# Fitting an antibody to the helix and strand of a DUF4102 protein

This site on a DUF4102 domain-containing protein from Alphaproteobacteria poses a mixed chemical problem. A helix displays small hydrophobic side chains among acidic ones, while the neighboring loop and strand offer exposed backbone and long, basic side chains. An antibody Fv has to accommodate both surfaces at once.

Target: MNRQFEIVGKSGARYRYTALEEDRFLPPAGANFVIARLTKEGPTVVYAGETDNLANQTWRKTLEKARETYRDAAVLTRLNVTRAVREAERVDLVAQHQPPLNG

Starting Fv: VH: QVQLVQSGAEVKKPGASVKVSCKAFGYTFTDSFIHWVRQAPGQGLEWVGWIAPNSGDTRYAQKFQGRVTMTRDTSISTAYMELSRLRSDDTAVYYCARQYVEMPSGLDSWGQGTMVTVSS VL: DIQMTQSPSSVSASVGDRVTIACQASQYISIFVNWYQQRPGKAPQLLIYAASILQSGVPSRFSGSGSGTDFTLTINSLQPEDFATYYCQQFEDFPNTFGGGTKLEIK

All structures here are modeled, and every binding outcome is a prediction drawn from them, not a measurement. Numbering is sequential along each chain. Antibody residues are marked VH or VL, and unmarked numbered residues are the target's.

## Round 1: VH p.Phe33Gly

The predicted consequence of VH p.Phe33Gly for complex formation is a loss. In the starting design this CDR-H1 ring lies against target Gly12, and without it the model finds no reliable pose. Gly12 has no side chain, so the antibody probably has to supply the bulk here.

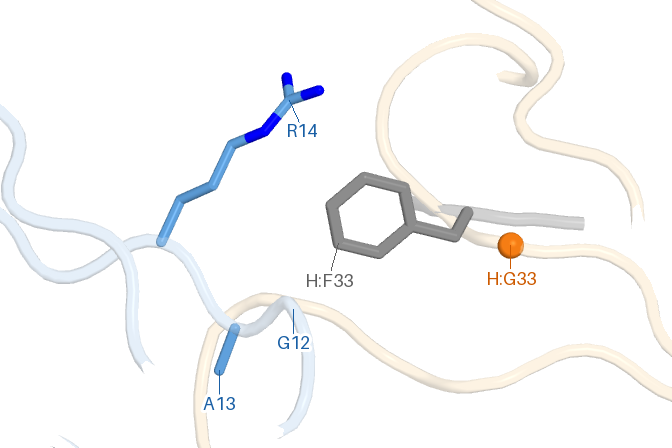
VH p.Phe33Gly beside target Gly12, Ala13 and Arg14, with the old side chain gray, the new residue orange and the target blue. The close-ups each come from a single predicted structure, whose polar contacts are dashed; some don't hold up in repeat predictions, and the text doesn't count them.

## Round 2: VL p.Ile31Val

VL p.Ile31Val leads to lower predicted affinity. The CDR-L1 isoleucine rests on Ala88 and Val91 of the target helix, whereas the valine variant cannot be placed with confidence. Valine is also branched and hydrophobic, so its shorter reach is the likely cost.

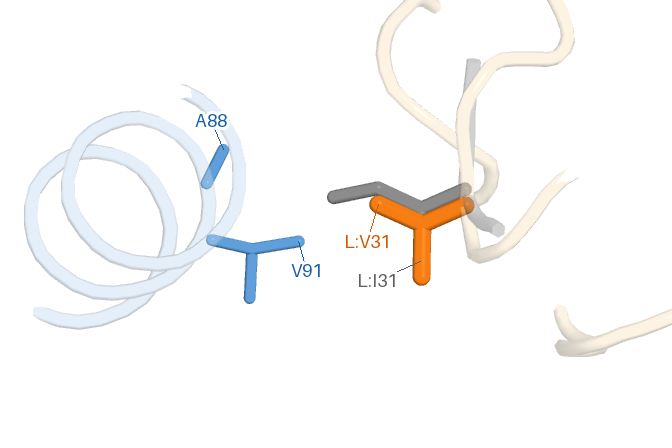
VL p.Ile31Val with target Ala88 and Val91.

## Round 3: VL p.Ile31Met

Of the current lead and the VL p.Ile31Met variant, neither is predicted to bind better. Methionine covers Ala88 and Val91 as isoleucine does, suggesting that a flexible aliphatic chain serves if it is long enough. The starting design remains the lead.

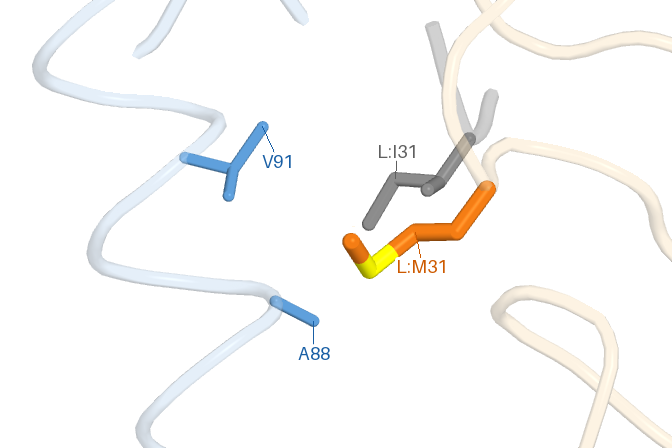
VL p.Ile31Met with target Ala88 and Val91.

## Round 4: VL p.Glu92Tyr

For modeled complex formation, VL p.Glu92Tyr means a gain, and the swap is carried forward. Both residues at this CDR-L3 position lie against target Lys10. Glutamate makes no salt bridge there despite its charge, and an aromatic face may suit the lysine's hydrocarbon stem better.

Contacts also shift elsewhere, so the cause may not be purely local. VH Pro104 picks up Tyr15 but loses Asp92 and its backbone hydrogen bond to Ser11, and VH Glu102 gives up a salt bridge with Arg78.

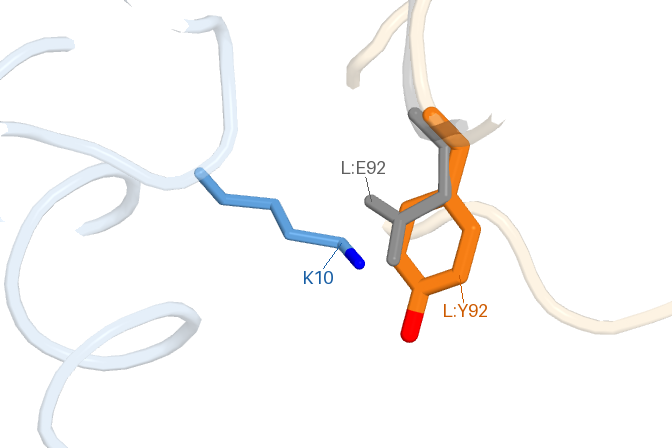
VL p.Glu92Tyr beside target Lys10.

## Round 5: VL p.Ala50Glu

VL p.Ala50Glu brings a large loss of predicted affinity. The CDR-L2 alanine only grazes target Ala88, and with glutamate no dependable pose emerges. A longer, charged side chain probably crowds the helix and may be repelled by nearby Glu89.

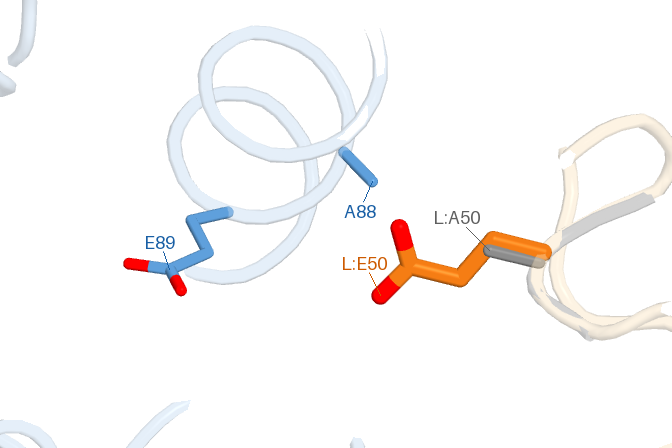
VL p.Ala50Glu laid onto the earlier design's pose, near target Ala88 and Glu89.

## Round 6: VH p.Gln99Glu

Between the current lead and VH p.Gln99Glu, the better predicted binder is the lead, by far. The CDR-H3 glutamine hydrogen-bonds to the backbone of target Ser11, while the variant has no convincing placement. The two side chains are nearly the same shape, which points to the cost of bringing a negative charge against this loop.

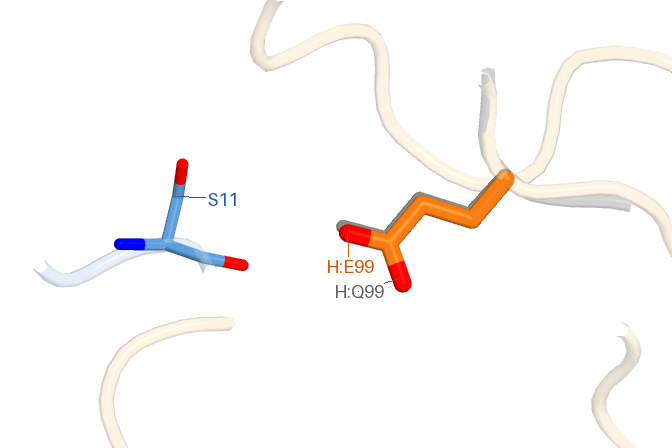
VH p.Gln99Glu laid onto the earlier design's pose, near target Ser11.

## Round 7: VL p.Phe32Trp

The computed effect of VL p.Phe32Trp on binding is a loss. In the current lead, this CDR-L1 phenylalanine spans Lys10 and Ser11 on the target loop and Asp92 and Ala95 on the helix. Tryptophan touches only the helix, at Ala88 and Asp92. VH Gln99 also loses its bond to Ser11, and VL Ile31 leaves Val91, as though the larger ring displaces its surroundings.

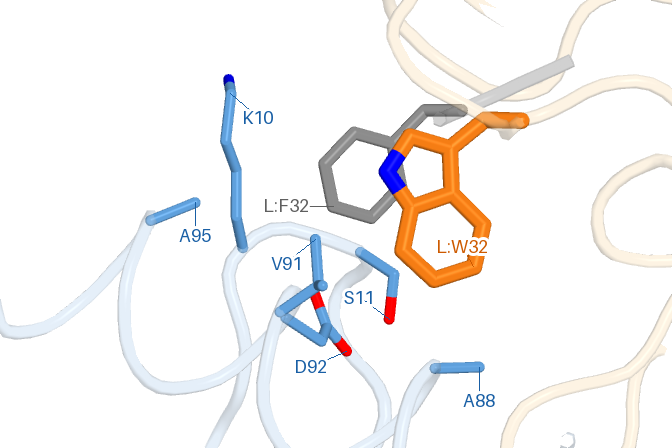
VL p.Phe32Trp among target Lys10, Ser11, Ala88, Val91, Asp92 and Ala95.

## Round 8: VH p.Gln99His

With VH p.Gln99His, predicted affinity falls. Histidine keeps glutamine's hydrogen bond to the Ser11 backbone, so the contacts do not explain the result. A rigid ring may fit less comfortably than a flexible amide.

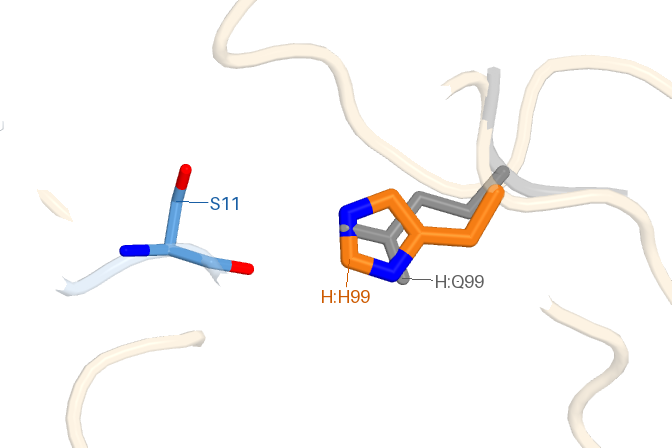
VH p.Gln99His beside target Ser11.

## Round 9: VL p.Phe32Ser

Set against VL p.Phe32Ser, the current lead is expected to bind far better. The ring's packing against Lys10, Ser11, Asp92 and Ala95 gives way to a complex that cannot be modeled reliably. Serine is presumably too small and polar to span loop and helix.

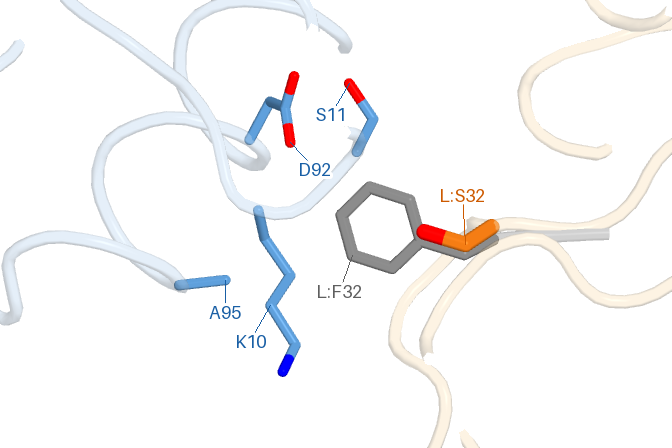
VL p.Phe32Ser laid onto the earlier design's pose, among target Lys10, Ser11, Asp92 and Ala95.

## Round 10: VH p.Val101Ser

The predicted consequence of VH p.Val101Ser is a gain in binding, and the variant becomes the current lead. This CDR-H3 position keeps its backbone-to-backbone hydrogen bond with target Arg14, and serine adds a side-chain bond to the same residue. Elsewhere, VL Phe91 meets Ser11 while VH Gln99 loses its bond there. The new hydrogen bond need not be the cause, since the swap also removes a branched hydrophobic group from beside the paired backbones.

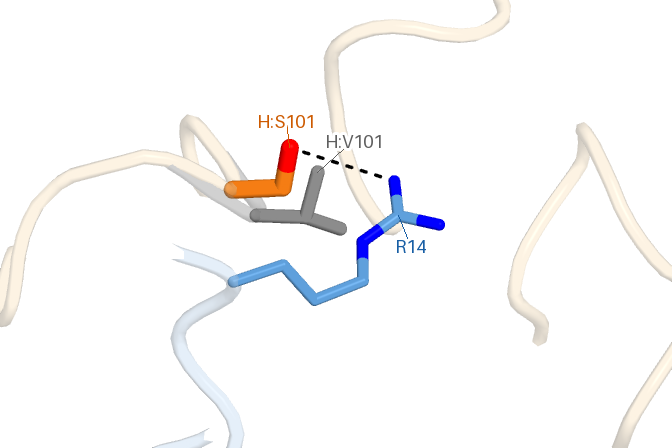
VH p.Val101Ser beside target Arg14.

## Round 11: VH p.Pro104Ile

VH p.Pro104Ile yields a large gain in predicted affinity and is kept. Proline at this CDR-H3 position contacts Tyr15, Ala88 and Glu89, whereas isoleucine settles against Ser11, Ala88 and Asp92. It plausibly fills the space between target loop and helix better, and removing proline may also let CDR-H3 relax.

Other contacts form alongside it. VH Glu102 makes a salt bridge with Arg14, VL Phe32 reaches Ala95, and VL Tyr92 adds a backbone hydrogen bond to Lys10.

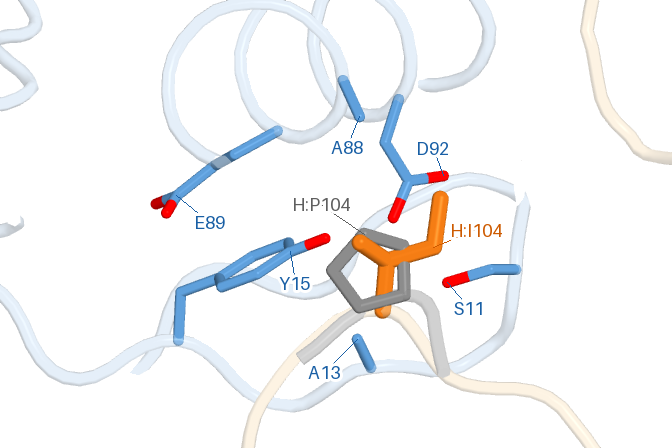
VH p.Pro104Ile among target Ser11, Ala13, Tyr15, Ala88, Glu89 and Asp92.

## Round 12: VL p.Ile53Gln

Of the current lead and VL p.Ile53Gln, the stronger modeled binder is the lead. The CDR-L2 isoleucine covers target Ala84 and Val85, but glutamine retains only Ala84. A polar amide seems a poor match for this nonpolar stretch of helix.

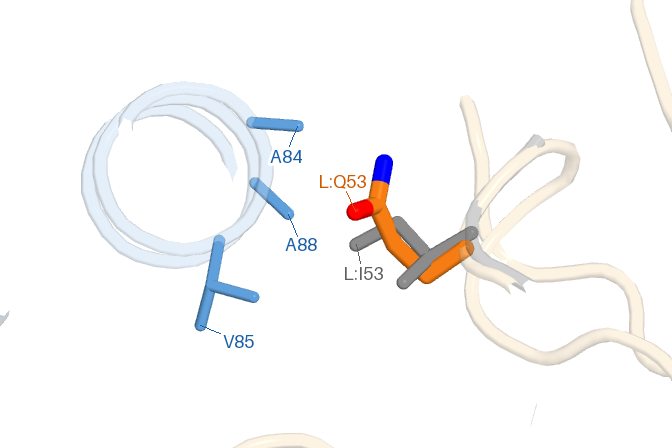
VL p.Ile53Gln with target Ala84, Val85 and Ala88.

## Round 13: VL p.Ile31Tyr

For computed complex formation, VL p.Ile31Tyr means a loss. Tyrosine still touches Val91 but gives up isoleucine's contact with Ala88. Taken with valine and methionine, this suggests a position that needs aliphatic reach and gains nothing from a broad, rigid ring.

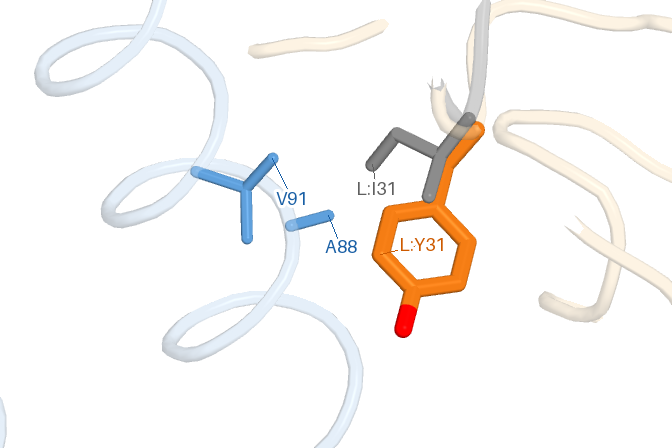
VL p.Ile31Tyr with target Ala88 and Val91.

## Round 14: VH p.Ser101Tyr

VH p.Ser101Tyr leaves predicted affinity about level, so serine stays. Tyrosine preserves the backbone pairing with Arg14 and replaces serine's side-chain bond with packing. Arg14 loses its hydrogen bonds with VH Thr30 and VH Asn54 and its salt bridge with VH Glu102, while VH Gln99 regains its bond to Ser11. The gains and losses may roughly cancel.

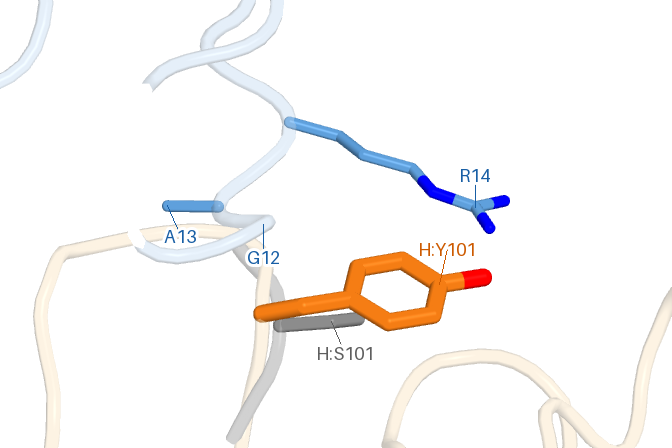
VH p.Ser101Tyr beside target Gly12, Ala13 and Arg14.

## Round 15: VH p.Ser101Gly

Between the current lead and VH p.Ser101Gly, the prediction favors neither, and the lead is unchanged. Glycine keeps only the backbone bond with Arg14. The VH Glu102 salt bridge to Arg14 and the VL Phe32 contact with Ser11 drop out, while the VH Gln99 bond to Ser11 returns. Since serine, tyrosine and glycine fare alike, the earlier gain probably owes more to removing valine than to adding a hydroxyl.

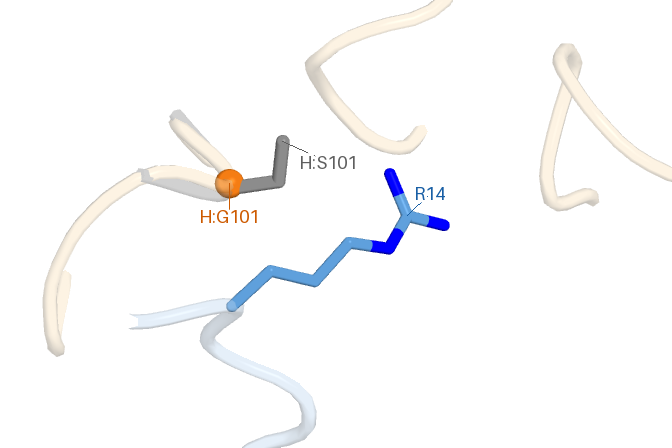
VH p.Ser101Gly beside target Arg14.

## Round 16: VL p.Phe32Lys

The modeled effect of VL p.Phe32Lys on binding is a large loss. Phenylalanine sits among Lys10, Ser11, Asp92 and Ala95, but the lysine variant finds no trustworthy pose. Lysine could in principle pair with Asp92, yet it lacks the ring's flat surface and would bring positive charge near Lys10.

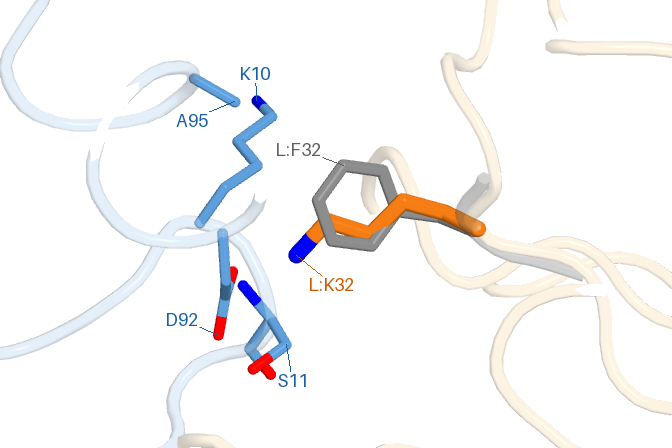
VL p.Phe32Lys laid onto the earlier design's pose, among target Lys10, Ser11, Asp92 and Ala95.

## Round 17: VL p.Phe32Asn

With VL p.Phe32Asn, predicted affinity drops steeply. Once the ring bridging Lys10 and Ser11 to Asp92 and Ala95 is gone, the pose is again uncertain. Although most of these neighbors are polar, a small amide apparently cannot replace aromatic packing.

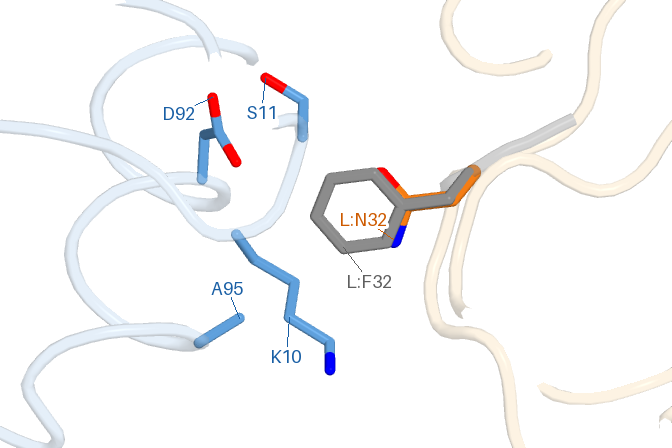
VL p.Phe32Asn laid onto the earlier design's pose, among target Lys10, Ser11, Asp92 and Ala95.

## The resulting design: VL p.Glu92Tyr, VH p.Val101Ser and VH p.Pro104Ile

The best design overall is the lead from round 11, which carries these three swaps. It is predicted to bind far better than the start, and its interface is modeled with confidence.

Final Fv: VH: QVQLVQSGAEVKKPGASVKVSCKAFGYTFTDSFIHWVRQAPGQGLEWVGWIAPNSGDTRYAQKFQGRVTMTRDTSISTAYMELSRLRSDDTAVYYCARQYSEMISGLDSWGQGTMVTVSS VL: DIQMTQSPSSVSASVGDRVTIACQASQYISIFVNWYQQRPGKAPQLLIYAASILQSGVPSRFSGSGSGTDFTLTINSLQPEDFATYYCQQFYDFPNTFGGGTKLEIK

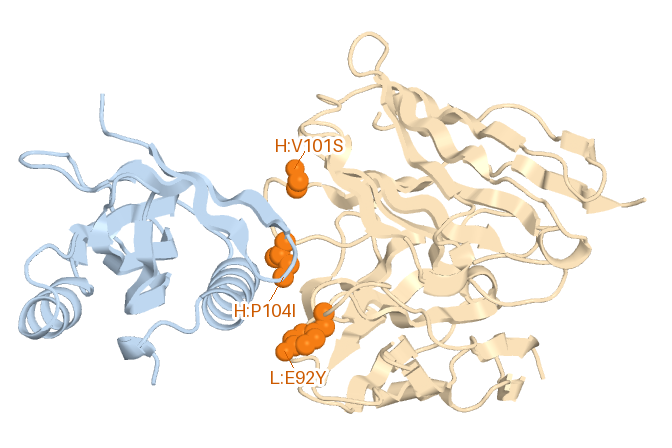
The whole final complex, with the target pale blue, the antibody pale orange and the side chains that differ from the start as orange spheres.

## What this target wants from a binder

The predictions favor well-fitted hydrophobic side chains where the target's loop meets its helix. Isoleucine at VH 104 gives the largest gain, and phenylalanine at VL 32 outperforms every replacement tried. Along the helix, they favor isoleucine or methionine at VL 31, isoleucine over glutamine at VL 53 and alanine over glutamate at VL 50.

On the loop and strand, the preferred residues are aromatic, with VH Phe33 over Gly12 and VL Tyr92 along Lys10. VH 101 pairs with Arg14 through its backbone and accepts serine, glycine or tyrosine, while VH 99 does best as glutamine. In the final model, VH Thr30, VH Asn54 and VH Glu102 also engage Arg14, VH Met103 covers Val85, and VL Asp93 forms a salt bridge with Lys10, though no swap tests their worth.

The predictions argue most strongly against glutamate at VL 50 or VH 99 and against small polar or charged residues at VL 32. They also disfavor trimming VH Phe33 or VL Ile31, and enlarging VL 31 to tyrosine or VL 32 to tryptophan. For all the charge on this site, the modeled gains come from neutral side chains that fit its shape.